# A Small Helical Binder on the Surface of a Peptidase S51 Protein

The target is a bacterial protein of the peptidase S51 family, a group of serine peptidases, and the stretch used here may be one domain of it.

Target sequence: MSLFLCSHFAEVGSLLKDKVAGKKVLFIPTASINEEYKGYVGSARRLWEDMHTTLSEVEISTTPIEIIRSAFAEADIVYFTGGNTFFLIDQLKKTGVDELVKKHVSEGKCYVGESAGAIICAKDLSYITPMDEVPKDYSQGSYSGLGLIDFYVVPHYLCPPFEQSSQHILDKYPQLDICALTNSQAVLIENGVRLELSI

The site combines several kinds of surface. Y37, P160, P161 and F162 offer greasy and aromatic patches. E36, D132, E133 and E163 bring negative charge, while R46 supplies a positive one. T129 and M131 present backbone groups that can accept or donate hydrogen bonds.

The binder is a minibinder of 85 residues, and its helices 2, 3 and 4 face this site.

Starting binder sequence: QTAADFLRENGLSNLSPLEAKAFELFFKAHSGEIGPRELKKEFYKLLNEGDSEEEAAAIYKMARRAFDILRGSSSSSSSSSRSSR

This is the structural model for those sequences.
């Protein structure tokens, strides 16, 4: 298992149960820190714990880089919560943690991304602006993502409050290879093979 | 035709204050009074007004129901074509 990308981890993360017990998970809630609603963060944390993982939580925006480096080195799995896509990618690039993520994946270690954490895996993030605002202090010169996948996740497809905005993205970008995920769906990438899963 | 009138006409009386707010919010989005960005922002504010997981679930359930009712209402008058708002 290399990448597991979803809309709502608490709803679909149990699909990983038999593969993650005893694993060390680096839990990164950075996308959520400026969001008014964070219910999905607590739900995700509880599910990881219920699956018998060892959870270590790190906030990228405030943690010294050497501590983050050590946490990545110890992790079997890196998990990014939902929240604001552009805040997340900006923090990763400002701190150089984007390179730690790329290294983690290149070493065959598991990446799990929920919503914003799934979106940032694409090569370009401009497609998601109907669903996520770009912060006024966004500091990158482009909307480049991590480039870990060659397709584009649209999370929360047909789920409140994103019914109209998620459909709008699909209509606006018919030329993109879009993977639209409801809250009950996930996509697993293993050895370059894309597998769509649902509960 | 207000959100309250529409609720009454569709047999949705006895909603909690949060459920009524959720329906009203989606009614405004359906009518074009607010767009998707404002809908997202106001929906998340509404989720924060709930004090429990049960209240959050009720808000989501009403949001799903509101979307279905309002979409179905706009399409129900046509023999074979959609109507839109």
């Amino acid at each position: 298992m290399s990448l597991f990308l979803c809309s709502h981890f608490a709803e679909v993360g149990s699909l990983l149960k038999d593969k993650v017990a005893g694993k060390k998970v680096l839990f990164i809630p950075t996308a959520s820190i400026n969001e008014e609603y964070k219910g999905y963060v607590g739900s995700a944390r509880r599910l990881w714990e219920d699956m018998h993982t060892t959870l270590s939580e790190v906030e990228i925006s405030t943690t010294p880089i050497e501590i983050i480096r050590s946490a990545f080195a110890e992790a079997d799995i890196v998990y990014f919560t939902g929240g604001n896509t552009f805040f997340l990618i900006d923090q990763l690039k400002k701190t150089g943690v984007d390179e730690l993520v790329k290294k983690h994946v290149s070493e065959g270690k598991c990446y799990v991304g929920e919503s914003a954490g799934a979106i940032i895996c694409a090569k370009d993030l401009s497609y998601i602006t109907p669903m996520d605002e770009v912060p006024k202090d966004y500091s990158q010169g482009s909307y480049s993502g991590l480039g870990l996948i060659d397709f584009y996740v649209v999370p929360h497809y047909l789920c409140p409050p994103f019914e109209q905005s998620s459909q709008h993205i699909l209509d606006k970008y018919p030329q993109l290879d879009i993977c639209a995920l409801t809250n009950s769906q996930a996509v697993l990438i293993e050895n370059g093979v894309r597998l769509e899963l649902s509960i | 035709q207000t959100a309250a009138d529409f609720l009454r006409e569709n047999g949705l009386s006895n909603l909690s204050p949060l459920e009524a707010k959720a329906f009203e919010l989606f009614f405004k989005a359906h009518s074009g009074e607010i767009g998707p960005r404002e809908l997202k922002k106001e929906f998340y504010k509404l989720l924060n007004e709930g004090d429990s997981e049960e209240e959050a679930a009720a808000i989501y359930k009403m949001a799903r129901r509101a979307f279905d009712i309002l979409r179905g209402s706009s399409s129900s008058s046509s023999s074979s074509s959609r109507s839109s708002r």

Every structure and every binding result below is computed by a model; none has been measured. Each substitution is made on the best design so far, which at first is the starting design.

## 1. F to S at position 43

What happens when F43, in the middle of the binder's helix 3, becomes serine? The design is predicted to bind far more weakly, so F43 stays. In the best design so far, the phenylalanine lies against the target's P160 and P161. With serine, the model settles on no reliable placement, so no new contacts can be read. A likely reason is that a small, polar side chain gives two prolines little greasy surface to rest on.

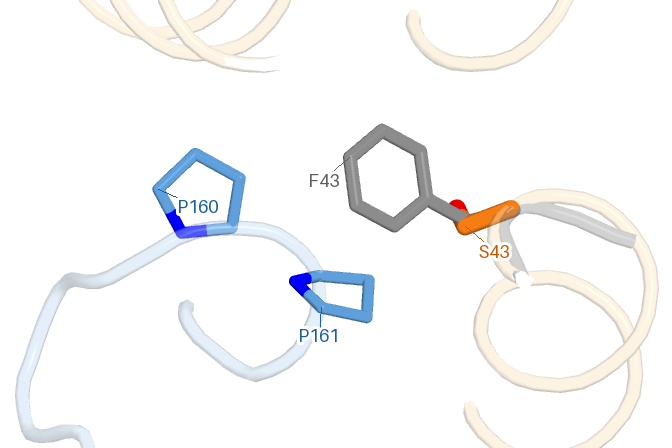
Close-up of F to S at position 43, with the old side chain in gray, the new one in orange and the target's P160 and P161 in blue. These views use one predicted model apiece and draw its polar contacts as dashes; the description keeps to bonds found in a majority of the models.

## 2. P to E at position 17

Does it matter if P17, in the binder's helix 2, is exchanged for glutamate? Predicted affinity hardly changes, and the best design so far keeps its proline. Neither side chain makes a lasting contact with the target. The substitution adds a negative charge, but apparently too far from the site to count for much.

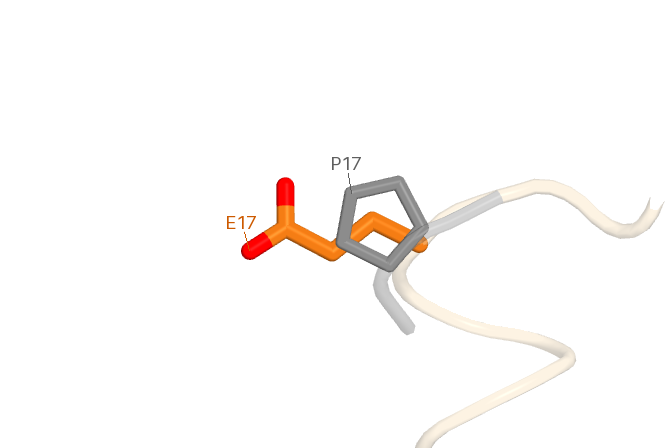
Close-up of P to E at position 17, where no target residue is close enough to be drawn.

## 3. F to W at position 67

How does the complex respond when F67, in the binder's helix 4, becomes the larger aromatic tryptophan? It is predicted to be about as stable as before, and the phenylalanine is kept. F67 rests on the target's E163; W67 does the same and also reaches Q164. The extra contact brings no clear predicted gain, perhaps because either aromatic ring can cover this spot.

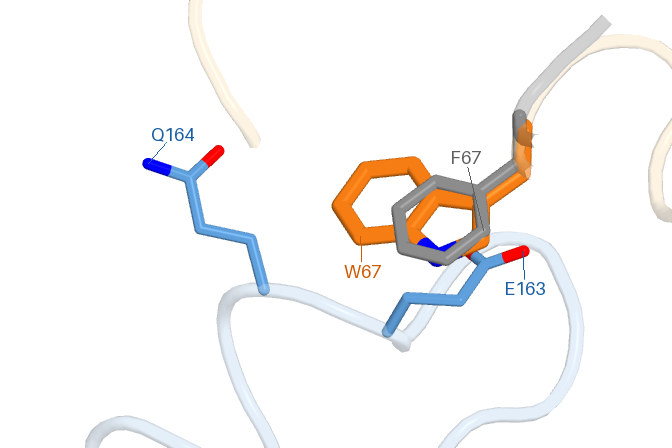
Close-up of F to W at position 67, with the target's E163 and Q164.

## 4. L to V at position 47

Can helix 3 of the binder manage with a slightly shorter greasy side chain, valine in place of L47? This substitution is predicted to destabilize the complex, and leucine remains. Both side chains lie against the target's Y37. Elsewhere, the binder's Y44 picks up P161, but its E53 loses a salt bridge with the target's R46. Valine's smaller size may leave Y37 less well covered, though the lost salt bridge could also contribute.

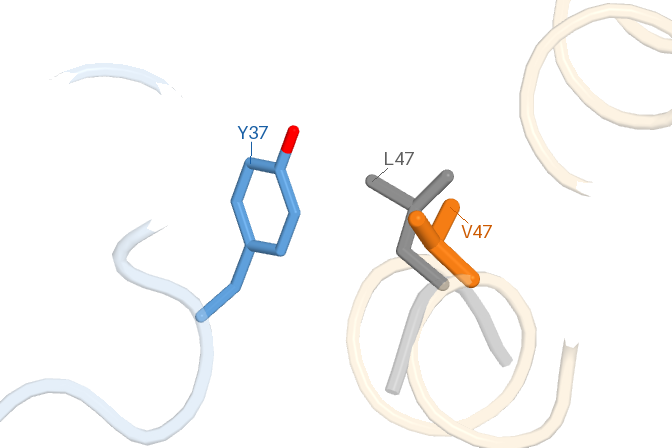
Close-up of L to V at position 47, with the target's Y37.

## 5. L to D at position 47

What if the same leucine gives way to a negatively charged aspartate? Predicted affinity falls steeply, and L47 stays in the best design so far. D47 has no lasting contact with the target, so the leucine's hold on Y37 is gone.

The changes spread. The binder's F26 leaves P160, and the hydrogen bonds from K40 to the backbone of M131 and from N48 to the backbone of E36 disappear. In exchange, K40 forms a salt bridge with the target's E35, Y60 meets P160 and F67 meets Q164. These gains do not offset the losses in the prediction, plausibly because a charged side chain is a poor substitute for a greasy one beside Y37.

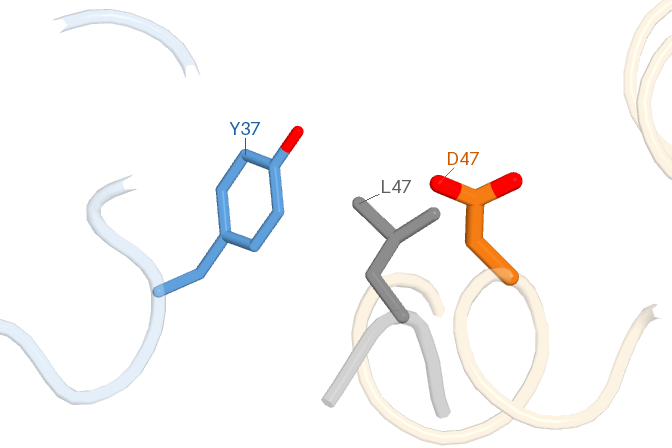
Close-up of L to D at position 47, with the target's Y37.

## 6. F to M at position 43

Would methionine, which is greasy and flexible but has no ring, serve in place of F43? The design is predicted to bind more weakly, and the phenylalanine is retained. Yet M43 still touches both P160 and P161 on the target, so the list of contacts does not account for the drop. One inference is that the aromatic ring itself suits these prolines better than a flexible chain does.

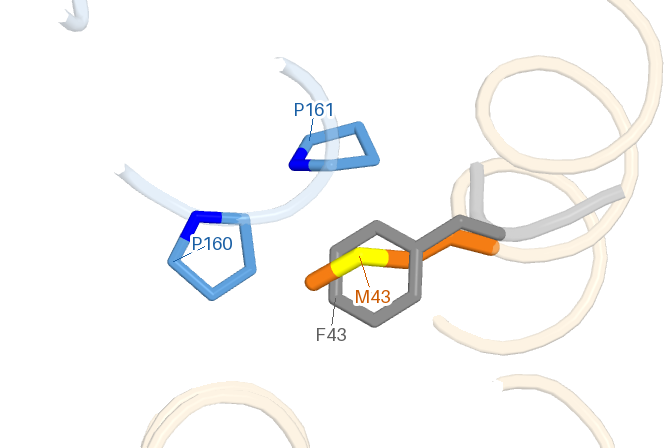
Close-up of F to M at position 43, with the target's P160 and P161.

## 7. F to R at position 67

The target's E163 is negatively charged, so how does a positively charged arginine fare in place of the binder's F67? It is predicted to bind more weakly, and F67 remains. R67 does keep contact with E163 and adds a salt bridge to it. Meanwhile, the binder's F43 loses its contact with P160. The new charge pair seems not to make up for losing the aromatic side chain, although the change at F43 may share in the effect.

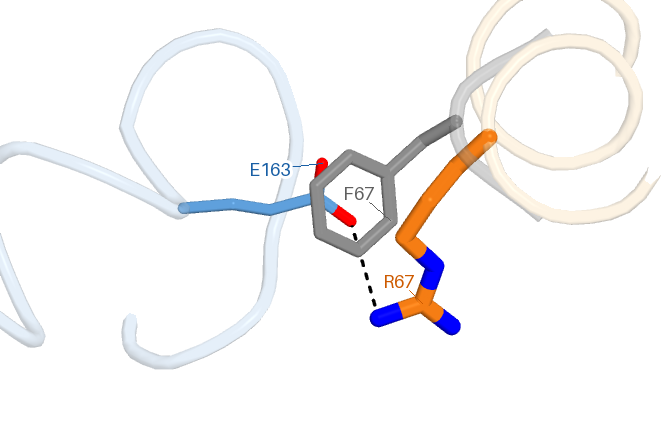
Close-up of F to R at position 67, with the target's E163.

## 8. F to L at position 43

Is leucine, greasy but without a ring, an adequate replacement for F43? Here the predicted affinity drops by a large margin, and the best design so far is unchanged. The phenylalanine's contacts with the target's P160 and P161 cannot be compared with leucine's, because the model finds no dependable placement for this design. The result is consistent with a need for an aromatic ring, since greasiness alone does not rescue the position.

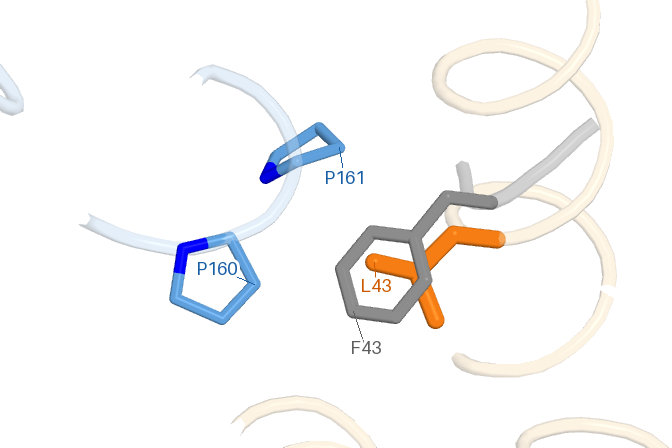
Close-up of F to L at position 43, with the target's P160 and P161.

## 9. R to S at position 64

What follows when R64, in the binder's helix 4, is cut down to a small, uncharged serine? The design is predicted to bind more tightly, so S64 is carried forward and this becomes the best design so far. The arginine lies against the target's P160, whereas the serine only grazes it. The binder's Y60 now makes contact with P160 instead. Perhaps the smaller side chain leaves room for that tyrosine, whose aromatic ring is better matched to a proline than a charged chain is.

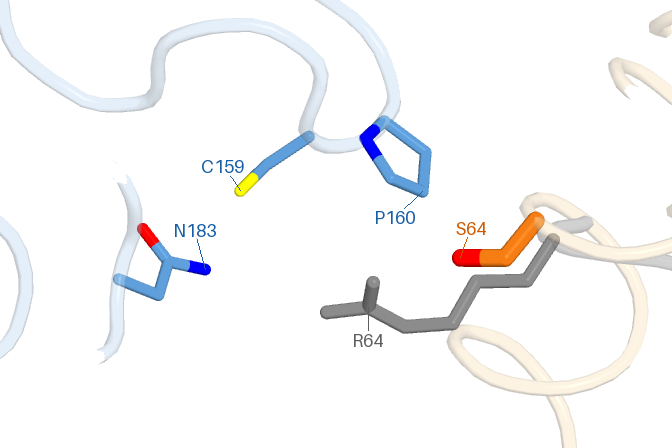
Close-up of R to S at position 64, with the target's C159, P160 and N183.

## 10. L to W at position 47

With S64 in place, how does a bulky tryptophan perform at position 47 of the binder? It is predicted to destabilize the complex severely, and L47 stays. W47 still meets the target's Y37, but the whole binder shifts on the surface. F43 loses P160, while Y60 gains a hydrogen bond to the target's N183 and S64 gains contact with P160. Tryptophan is much larger than leucine, and its bulk may be what pushes the binder out of place.

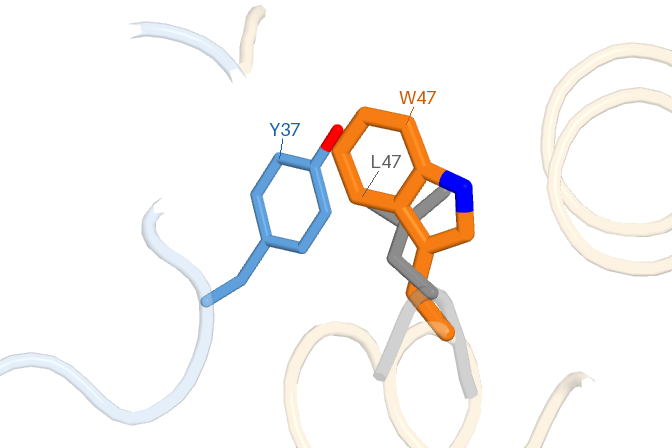
Close-up of L to W at position 47, with the target's Y37.

## 11. Y to F at position 44

Does the binder's helix 3 need the hydroxyl of Y44, or will phenylalanine do? Predicted affinity stays about level, and the tyrosine is kept. Y44 lies against the target's Y37 and F162; F44 holds both and adds P161, while the binder's Y60 loses P160. The aromatic ring seems to do most of the work here, with the hydroxyl contributing little.

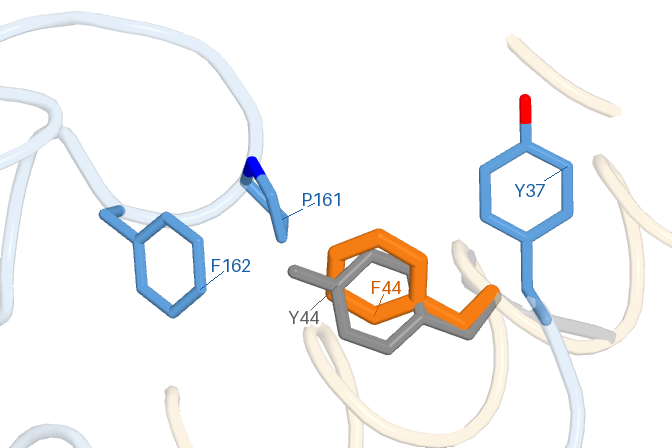
Close-up of Y to F at position 44, with the target's Y37, P161 and F162.

## 12. K to E at position 40

What does reversing the charge do at K40, in the binder's helix 3? The substitution is predicted to weaken binding, and lysine remains in the best design so far. K40 forms a salt bridge with the target's D132, hydrogen-bonds to the backbone of M131 and lies along P161 and F162.

E40 keeps P161 and F162 and gains a hydrogen bond to S165, but the links to D132 and M131 are lost. The binder's L39 also leaves P161, and its Y60 leaves P160. The likeliest reason is charge: a glutamate cannot pair with the negative D132.

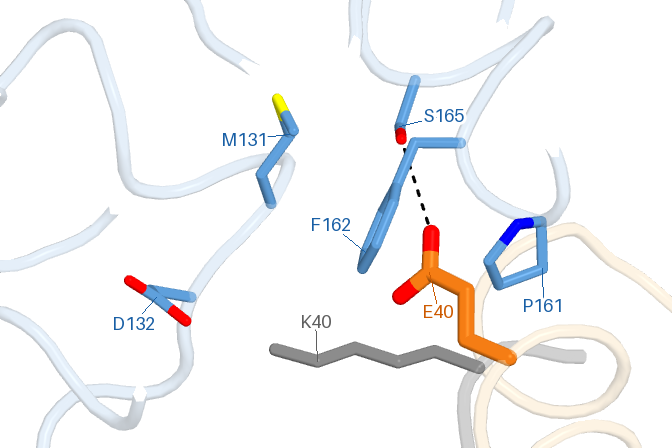
Close-up of K to E at position 40, with the target's M131, D132, P161, F162 and S165.

## 13. K to F at position 40

If charge is removed altogether and K40 becomes a greasy phenylalanine, where does the prediction go? It goes sharply down, and K40 is kept. F40 touches the target's P161 and F162, as lysine does, and adds Y37. However, it has no way to replace the salt bridge with D132 or the hydrogen bond to the backbone of M131. The binder also shifts, and its Y44 loses F162. More greasy contact apparently does not compensate for the missing positive charge.

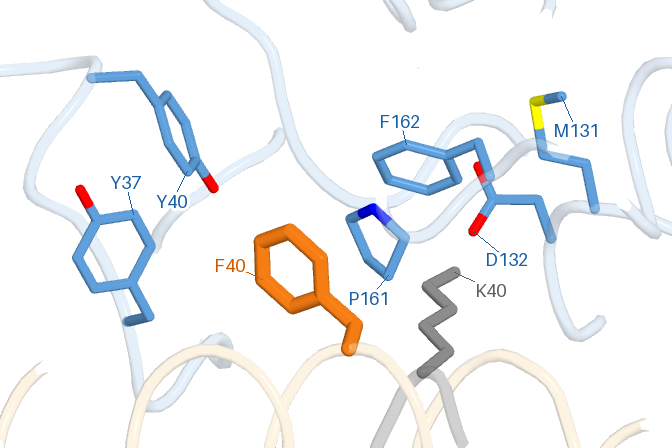
Close-up of K to F at position 40, with the target's Y37, Y40, M131, D132, P161 and F162.

## 14. S to N at position 64

Will a somewhat larger polar side chain, asparagine, change matters at the binder's S64? The design is predicted to bind about equally well, and serine stays. N64 makes fuller contact with the target's P160 than S64 does, but Y60 gives up its own contact with that proline. One contact seems to be traded for another, which may be why little changes overall.

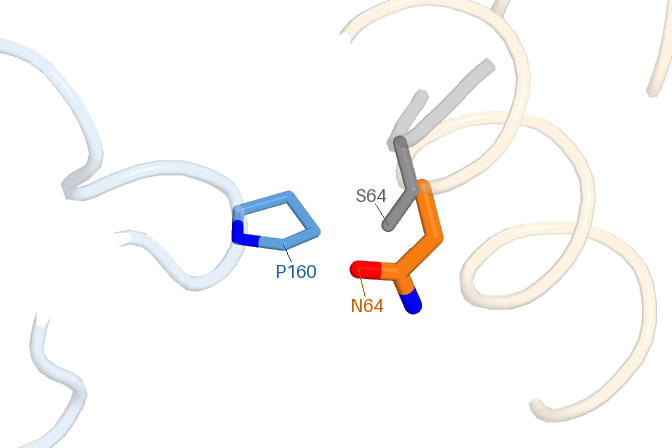
Close-up of S to N at position 64, with the target's P160.

## 15. N to W at position 48

How does the far end of the binder's helix 3 take a large aromatic side chain in place of N48? Predicted affinity falls, and the asparagine is retained. In this comparison both N48 and W48 make only slight contact with the target's E36 and Y37, so the contacts do not explain the result. Tryptophan's much greater size may simply be hard to accommodate here.

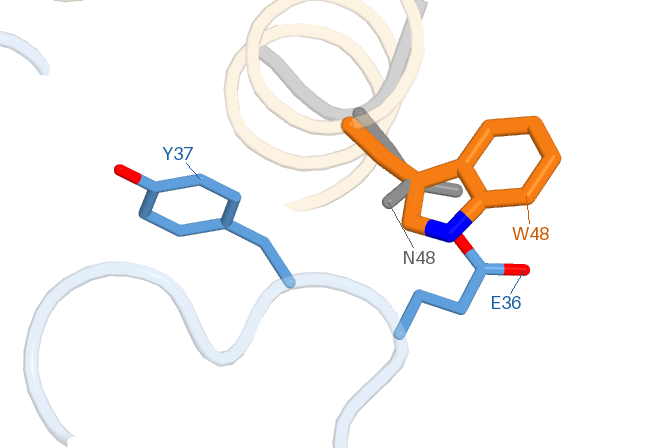
Close-up of N to W at position 48, with the target's E36 and Y37.

## 16. F to Y at position 26

What does a single added hydroxyl do when F26, in the binder's helix 2, becomes tyrosine? It is predicted to stabilize the complex, so Y26 is carried forward in a new best design so far. F26 lies against the target's P160 and P161. Y26 gives up both and turns to E163, which it touches and hydrogen-bonds. The binder's L39 also loses P161. The prediction still improves, plausibly because the tyrosine's polar group can satisfy a charged glutamate where phenylalanine cannot.

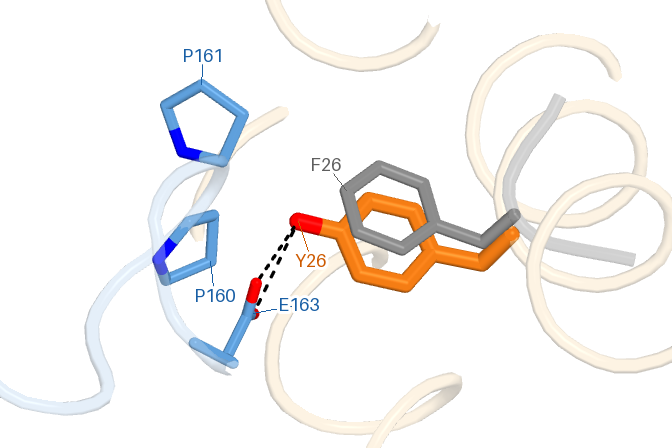
Close-up of F to Y at position 26, with the target's P160, P161 and E163.

## The design at the end

The overall best is the starting design with two substitutions, R to S at position 64 and F to Y at position 26. It is predicted to bind far more tightly than the starting design, and its modelled interface is confident.

Final binder sequence: QTAADFLRENGLSNLSPLEAKAFELYFKAHSGEIGPRELKKEFYKLLNEGDSEEEAAAIYKMASRAFDILRGSSSSSSSSSRSSR

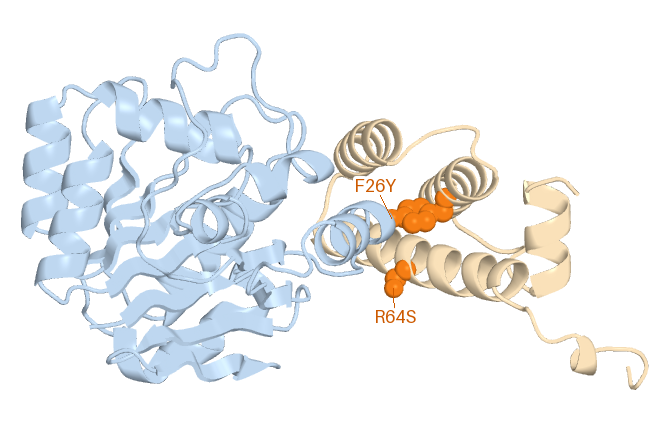
The whole final complex, with the target in pale blue, the binder in pale orange and the side chains that differ from the start shown as orange spheres.

## What this target wants from a binder

The predictions favor a greasy, aromatic core on helix 3, framed by well-placed charge. Position 43 carries much of it: phenylalanine sits on P160 and P161, and serine, methionine and leucine all fare worse. Position 47, facing Y37, favors leucine; valine, aspartate and tryptophan all lose, which suggests that both greasiness and size matter. Position 44 favors an aromatic ring, with or without the hydroxyl.

Position 40 favors a positive charge, which lysine directs at D132 while also bonding to the backbone of M131. Neither a negative nor a purely greasy side chain replaces it.

Around this core, position 67 accepts either phenylalanine or tryptophan, but not arginine, despite the nearby E163. Position 26 does better with tyrosine than phenylalanine, apparently through that same glutamate. Position 64 favors a small polar side chain, serine or asparagine, over arginine. Position 48 favors asparagine over tryptophan, for reasons the contacts leave open. Position 17, away from the surface, seems indifferent to the one change tried.

The things to avoid are shrinking or unringing the side chain at 43, putting charge or excess bulk at 47, and giving up the lysine at 40. A new contact is no guarantee either: several substitutions gain one and are still predicted to bind more weakly.